# Fitting a minibinder to a DUF1834 protein

The surface in question belongs to a DUF1834 family protein from a Deltaproteobacteria bacterium. It takes in an exposed β-strand, a cluster of aromatic side chains, the acidic start of a helix and both ends of the chain shown, which may be one domain of the full protein. A 65-residue minibinder covers it with a strand and a helix.

Target sequence: MNYGFDDYEAAILQALASLNTGTGGYLKTLKGYAGELDEDAALDNFIRGFPGVLVEVSEATYDAATMPFYLEEATVNLLVGSRSYRSEKAARGGSTGAYTILKDLRRLLLGKTLGLEIRPLQLVRQVKMTGLSPRAAKTAIYLAEYRLKNDYIAEEV

Starting binder: SGFRIEKRVDAEGMKIVFIFDSETNKIRIRIRGPKKSPKARKIRRKAQNEFFKIVEERKEEEERQ

Backbone model:
Amino acid sequence: MNYGFDDYEAAILQALASLNTGTGGYLKTLKGYAGELDEDAALDNFIRGFPGVLVEVSEATYDAATMPFYLEEATVNLLVGSRSYRSEKAARGGSTGAYTILKDLRRLLLGKTLGLEIRPLQLVRQVKMTGLSPRAAKTAIYLAEYRLKNDYIAEEV
Amino acid sequence: SGFRIEKRVDAEGMKIVFIFDSETNKIRIRIRGPKKSPKARKIRRKAQNEFFKIVEERKEEEERQ
Repeated sequence: MNYGFDDYEAAILQALASLNTGTGGYLKTLKGYAGELDEDAALDNFIRGFPGVLVEVSEATYDAATMPFYLEEATVNLLVGSRSYRSEKAARGGSTGAYTILKDLRRLLLGKTLGLEIRPLQLVRQVKMTGLSPRAAKTAIYLAEYRLKNDYIAEEV
Repeated sequence: SGFRIEKRVDAEGMKIVFIFDSETNKIRIRIRGPKKSPKARKIRRKAQNEFFKIVEERKEEEERQ
């Protein structure tokens, strides 16, 4: 299929929509990444919206062995954040904590095709973000990386 | 004996790098910045199609010797 990165981002956000507070879930923030880790003011705004998830599709590779048909492998990054007034441990372990969010992401994304003509999503890794600003005290922030594979065909001009 | 093609696009706050490496036979696309707007989507799709065409033409040229 000839999908864009924005098509993948939209499908992921839709697949996660039931987690949003607007639909009876617990996530205060569920949206595309817009540079929230680039500077302290943006990070503060992200933390205010915890528990939250940000979605970014920023890179893909295309195997050119069978042009114009390519295996596209897109990188899907999800930033997962939660906080607690008590501690970072409480931020990751609570009922809306980072561990719960990561588990819900796996339930909704892992092995799914998201209503697209793609291969089932694969989970690559889940990594705790460290070394962030002191503003991230009593928070838990994780990066979850998924792999999206599509039999891509280039658009005719 | 190999070749590599790189193209960069910087528009609407979006930065795209397109890379082809003949030794791995892979195209790589990296995007930073806002890519959700209709304008950003249109720019990215056009640049991507142009880059894929450049790669296809260059590979055909290299095969002809």

The binder's third strand pairs, backbone to backbone, with target residues S58 to A64. Its helix runs from the target's D6 and D7 across Y62, Y70 and Y152.

All structures and effects here come from prediction, not measurement, and real binding may differ. Each variant is built from and compared with the incumbent, the best design so far.

## 1. What does K35R+F52A do to the starting design?

The pair is expected to reduce affinity sharply, and the variant has no reliable docked position. The binder's K35, in a loop, only grazes the target, whereas its helix residue F52 nestles against the target's Y62, Y70 and Y152. Losing that ring is the likelier cause, though the edits are not tested separately.

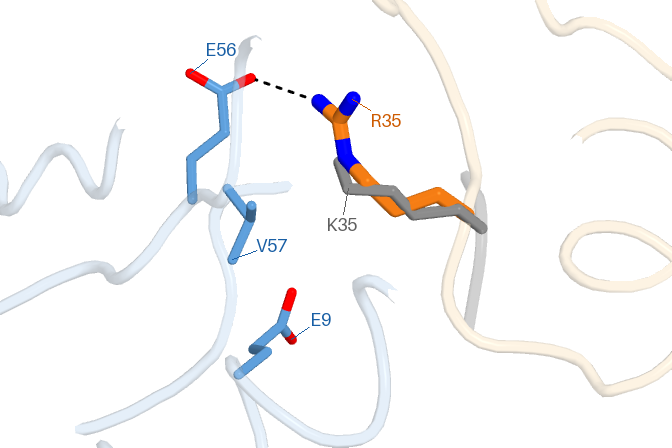
K35R near the target's E9, E56 and V57, with the old side chain in gray, the new one in orange and target residues in blue. Throughout, dashed lines are the polar contacts of just the one model drawn; the discussion ignores those that don't recur across predictions.

## 2. How does I31M+F52Y fare?

A large reduction in affinity is expected, with no dependable binding pose. On the binder's third strand, I31 touches the target's F5 and pairs with the backbone of S58. Methionine replaces its branched side chain with a flexible one, while tyrosine at binder position 52 adds a hydroxyl that may be hard to accommodate. Either could be responsible.

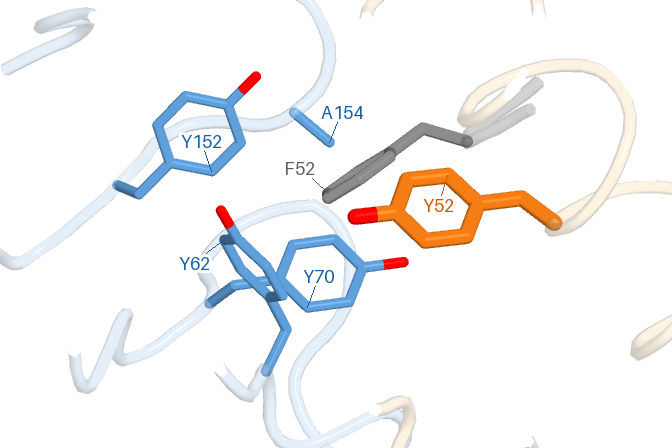
F52Y with the target's Y62, Y70, Y152 and A154.

## 3. What happens with Q48R on the binder's helix?

This edit is expected to reduce affinity. The glutamine hydrogen-bonds to the target's Y152, and the longer arginine bonds to the target's N2 instead. In this setting, that appears to be a poor trade.

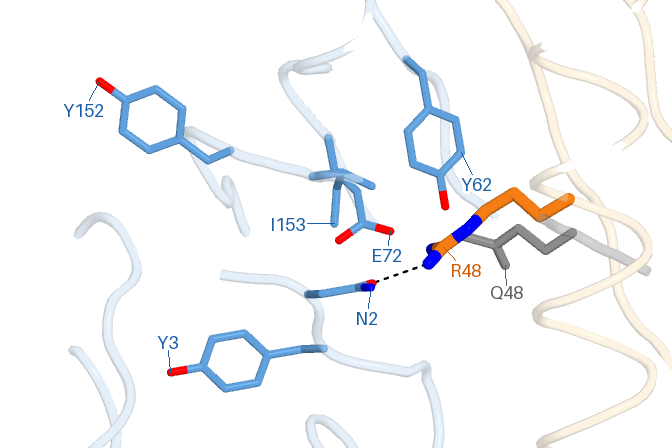
Q48R among the target's N2, Y3, Y62, E72 and Y152.

## 4. How does the third strand take I29R+R30A?

Expected affinity falls steeply, and the complex can no longer be modelled with confidence. The binder's I29 lies against the target's F5 and Y62, and its R30 against E59. The variant puts a charge in a greasy spot and removes one beside an acid, and both changes could be costly.

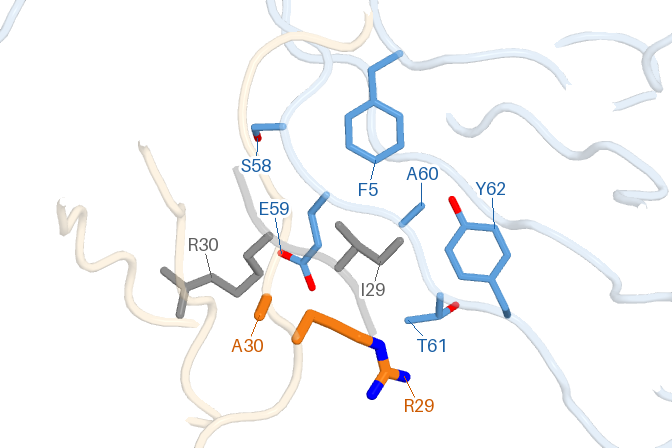
I29R+R30A, laid onto the earlier design's pose, with the target's F5, E59, A60 and Y62.

## 5. What comes of I27L+N49L?

Together they are expected to reduce affinity greatly. On the binder's strand, L27 keeps isoleucine's contacts with the target's Y62 and also reaches Y70. On its helix, L49 meets the target's A154 and E155, in a region the asparagine only brushed. The binder's R45 also gains a salt bridge to the target's D7. These contacts don't explain the loss.

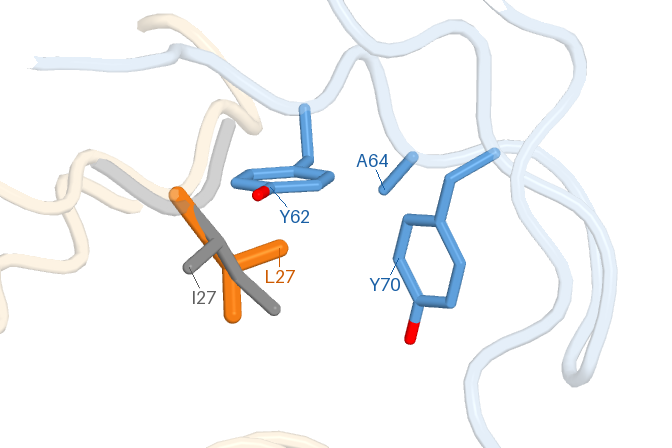
I27L beside the target's Y62, A64 and Y70.

## 6. What does I29V change?

Expected affinity stays about the same. Valine keeps the backbone bond to the target's A60 and the contact with Y62, but falls short of F5. The binder's E56 also loses its hydrogen bond to the target's Y70. A smaller branched hydrophobe seems adequate, and the starting design remains the incumbent.

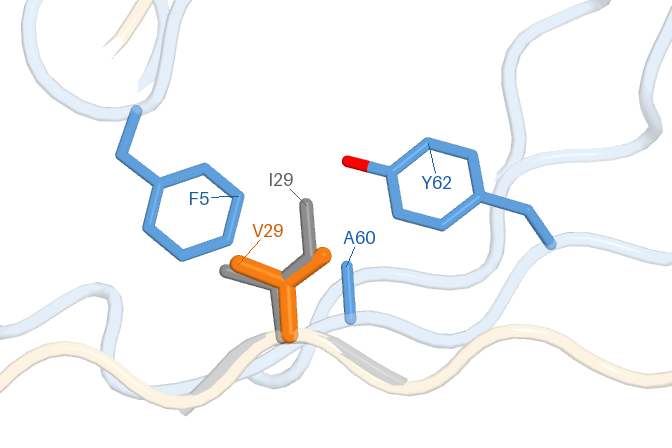
I29V with the target's F5, A60 and Y62.

## 7. What about N25V, at the start of the third strand?

This edit is expected to leave affinity essentially unchanged. Valine preserves the backbone bond and side-chain contact with the target's A64 and adds contact with A65. The asparagine's amide appears dispensable, but the edit is not kept.

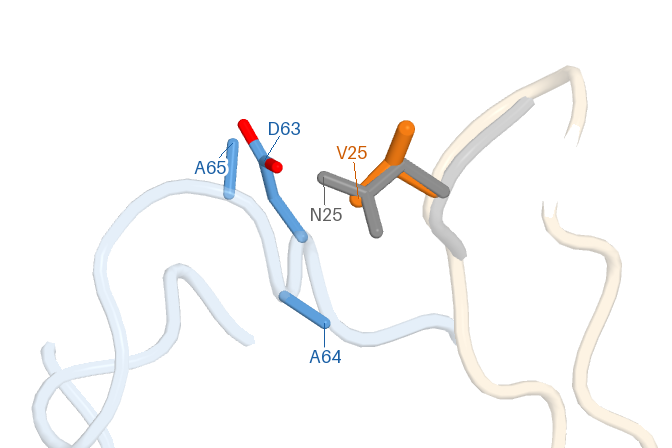
N25V next to the target's D63, A64 and A65.

## 8. What is the effect of F20R on the second strand?

A severe drop in affinity is expected, and no trustworthy pose emerges. The binder's F20 only skims the target's A64, so lost contact explains little. The ring may instead support the binder's own fold, a job a charged side chain would do poorly.

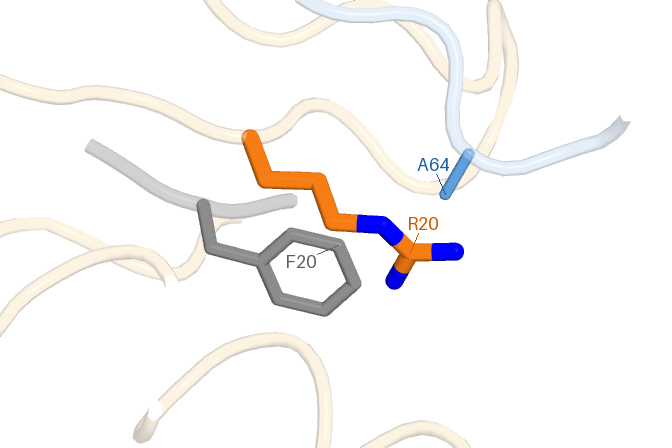
F20R near the target's A64.

## 9. How does R30F play out?

R30F is expected to reduce affinity substantially. Phenylalanine still rests against the target's E59, but the binder's R28 loses its close packing with that residue, while its R45 gains a salt bridge to the target's D7. A neutral ring is probably a poor replacement for a positive charge beside a glutamate.

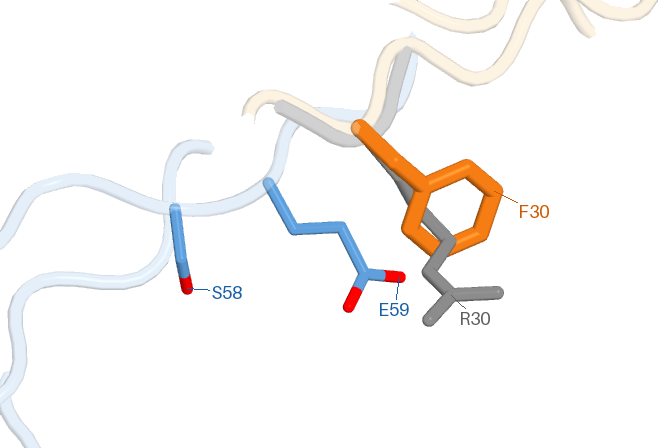
R30F with the target's S58 and E59.

## 10. What does E56H do, late in the binder's helix?

It is expected to enhance affinity, and the variant becomes the incumbent. Histidine stays against the target's M67 but gives up the glutamate's hydrogen bond to Y70. Its ring may suit the methionine better, and shedding a negative charge may help against an acidic target.

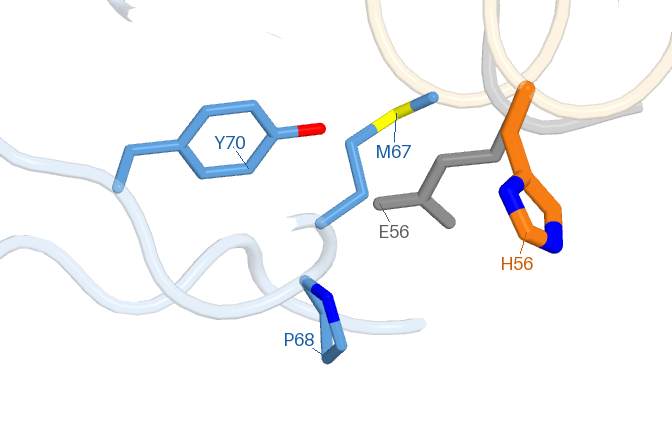
E56H beside the target's M67, P68 and Y70.

## 11. Does K26R make a difference?

Expected affinity goes down. At this position on the binder's third strand, lysine and arginine both make only glancing contact around the target's Y62 and D63. Elsewhere, the binder's R44 leaves the target's F5, and its K59 loses a hydrogen bond to the backbone of the target's A64. The cost may therefore be indirect.

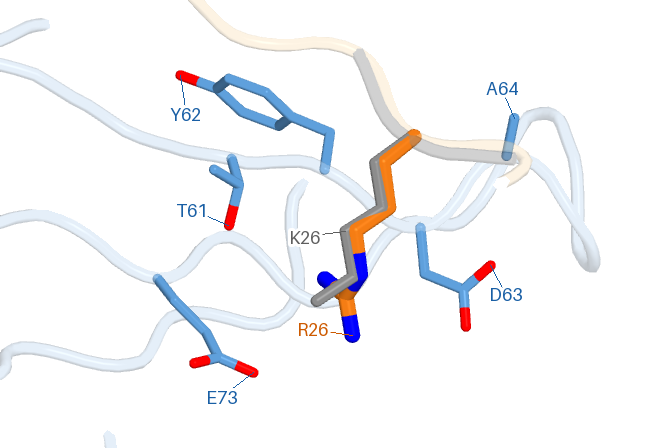
K26R near the target's T61, Y62, D63, A64 and E73.

## 12. How does N25R compare with the incumbent?

The edit is expected to reduce affinity. Arginine keeps the backbone bond to the target's A64 but loses the snug fit that asparagine now has against A64 and A65. Since valine was tolerated, compact side chains seem to suit this spot.

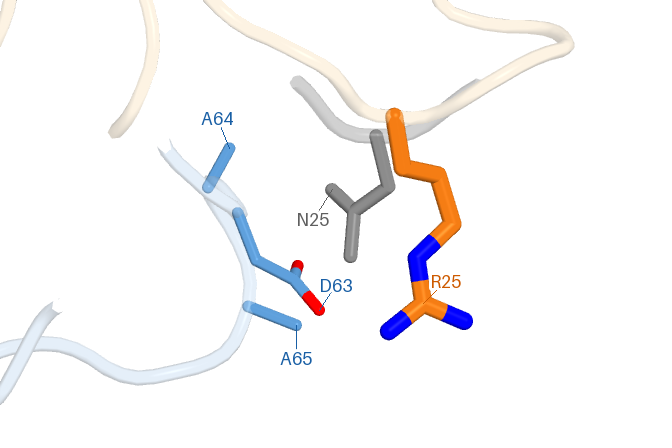
N25R with the target's D63, A64 and A65.

## 13. What about N25R+R44F?

Reduced affinity is expected for this pair. The binder's R25 again lacks side-chain contact with the target's A64 and A65. On the helix, F44 meets the target's F5 as the arginine did, and Q48 gains a hydrogen bond to the target's Y62. N25R is unfavorable alone, so this says little about R44F.

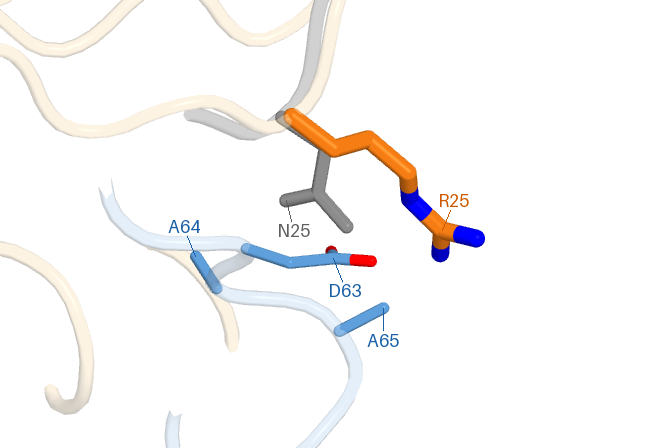
N25R, from the paired variant, beside the target's D63, A64 and A65.

## 14. What follows from R41Y, early in the helix?

This edit is expected to reduce affinity. The binder's R41 forms salt bridges with the target's D6 and D7, whereas tyrosine merely leans on D6. The binder's K35 and K59 also lose their contacts with the target's F5 and A64, respectively. The paired aspartates appear to favor a positive partner.

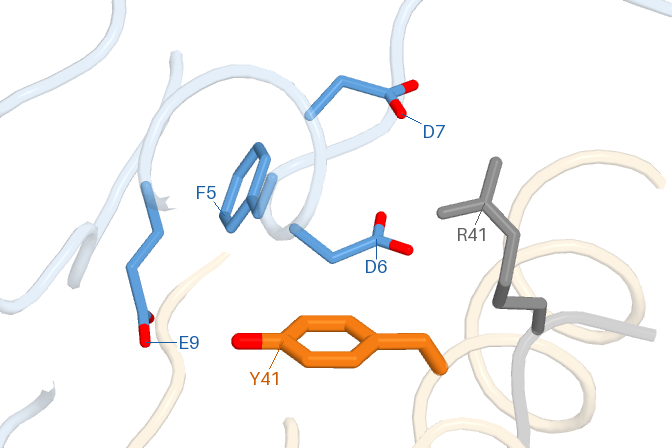
R41Y with the target's F5, D6, D7 and E9.

## 15. Where does I31V+F52L lead?

Affinity is expected to fall a long way, with no credible pose for the complex. Both edits shrink hydrophobic side chains of the binder: I31 by the target's F5, and F52 against its Y62, Y70, Y152 and A154. Every variant replacing F52 has fared very poorly, which suggests the ring matters, but each carries a second edit.

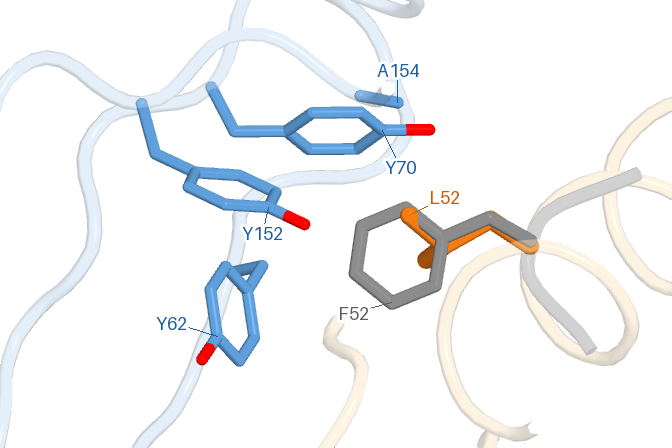
F52L among the target's Y62, Y70, Y152 and A154.

## 16. What do R44F+Q48R do together?

The combination is expected to enhance affinity, and both edits join E56H in the incumbent. The binder's F44 takes over arginine's contact with the target's F5. R48 keeps glutamine's hydrogen bond to the target's Y152 and lies against that ring, while also bonding to N2 and the backbone of Y3 and forming a salt bridge with E72. The binder's R45 gains hydrogen bonds to the target's N2.

Q48R was unfavorable alone in the starting design. Replacing R44, one helical turn away, may relieve repulsion and let R48 settle, but E56H is now present too, so neither edit can claim the gain.

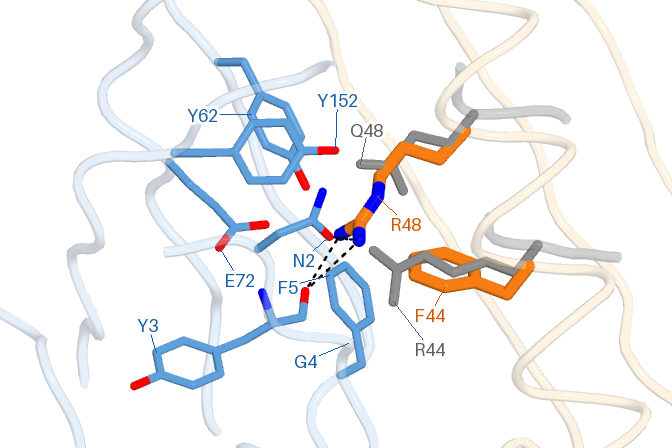
R44F+Q48R with the target's N2, Y3, F5, Y62, E72 and Y152.

## 17. What does N49Y do on the same helix?

N49Y is expected to enhance affinity and is carried forward. Asparagine hardly reaches the target's Y152 and A154, but tyrosine spreads across its M67, A154, E155 and E156. The binder's R48 gains a hydrogen bond to the target's Y62, though a few contacts elsewhere loosen. The large ring probably fills space beside the target's tail. Leucine here accompanied a large loss, but its effect cannot be separated from that of I27L.

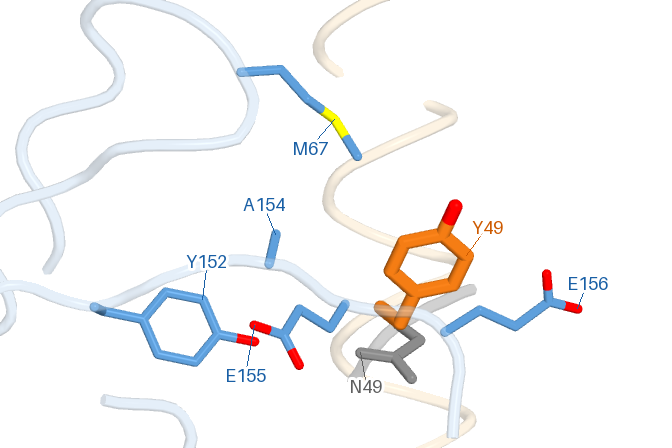
N49Y with the target's M67, Y152, A154, E155 and E156.

## 18. How does R28T+I29V turn out?

Little change in affinity is expected, so the incumbent stands. The binder's T28 gives up arginine's salt bridge to the target's E59 and its close contact with T61, while V29 retains isoleucine's contacts with F5, A60 and Y62. The binder's K53 also slips off the target's M67. The salt bridge from position 28 seems expendable here.

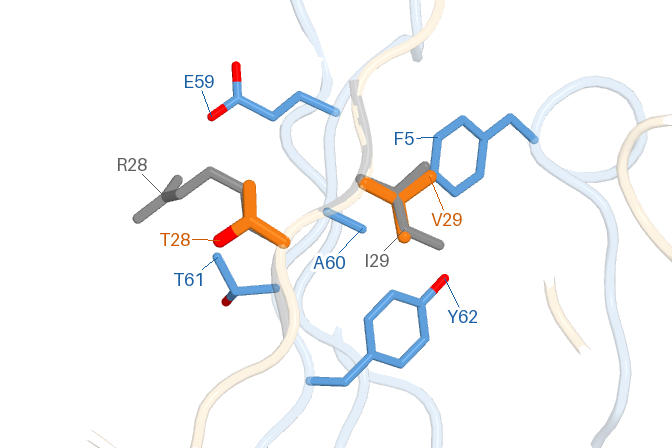
R28T+I29V with the target's F5, E59, A60, T61 and Y62.

## 19. What is the effect of F20Y?

Expected affinity holds roughly level, and the edit is not kept. The binder's F20 now sits against the target's A64, and tyrosine touches it more lightly. Set beside F20R, this suggests that an aromatic ring matters more here than that particular contact.

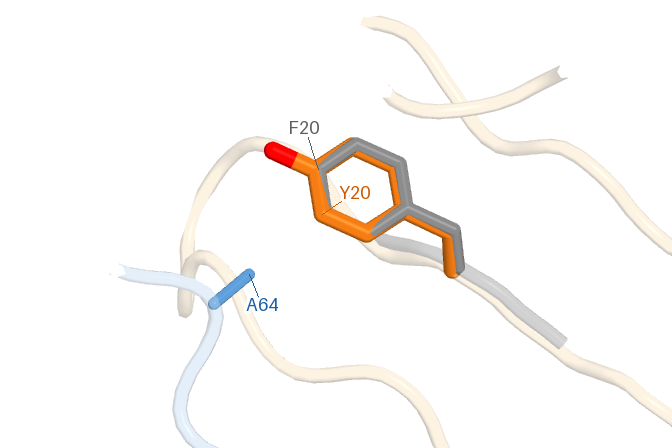
F20Y near the target's A64.

## What this target wants from a binder

The best design carries R44F+Q48R+N49Y+E56H, all on the helix. Its interface is modelled with confidence, and it is expected to bind far more strongly than the starting design.

Final binder: SGFRIEKRVDAEGMKIVFIFDSETNKIRIRIRGPKKSPKARKIFRKARYEFFKIVHERKEEEERQ

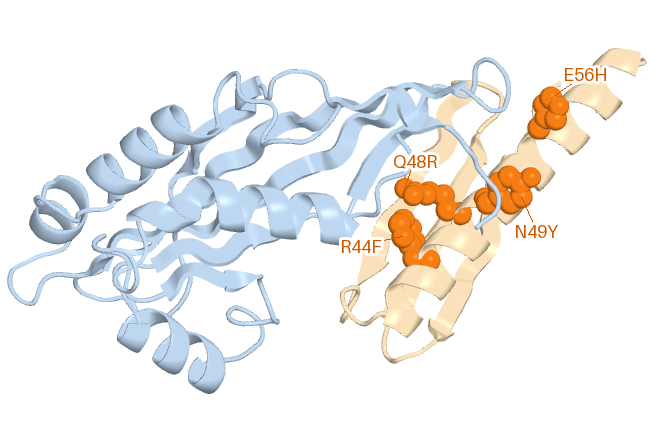
The final complex, with the target in pale blue, the binder in pale orange and the side chains that differ from the start as orange spheres.

The predictions favor a strand that pairs with the target's S58 to A64 through binder positions 25, 27, 29 and 31. Position 25 suits a compact residue, asparagine or valine. Branched hydrophobes face the target's F5 and Y62: isoleucine at 27 and 31, and isoleucine or valine at 29. On the neighboring strand, position 20 favors an aromatic ring.

On the helix, the predictions favor keeping F52 against the target's tyrosines, with Y49 by its tail and H56 by its M67. F44 and R48 are favored as a pair, with the ring against the target's F5 and the arginine reaching its N2, E72 and Y152. Positive charge is preferred at binder position 30, by the target's E59, and at 41, by its D6 and D7.

The changes to avoid, on these predictions, are aromatics in place of R30 or R41 and arginine at binder positions 20, 25 or 26. Replacing F52, charging position 29 and the I27L+N49L pair also look risky, though that evidence comes only from paired edits.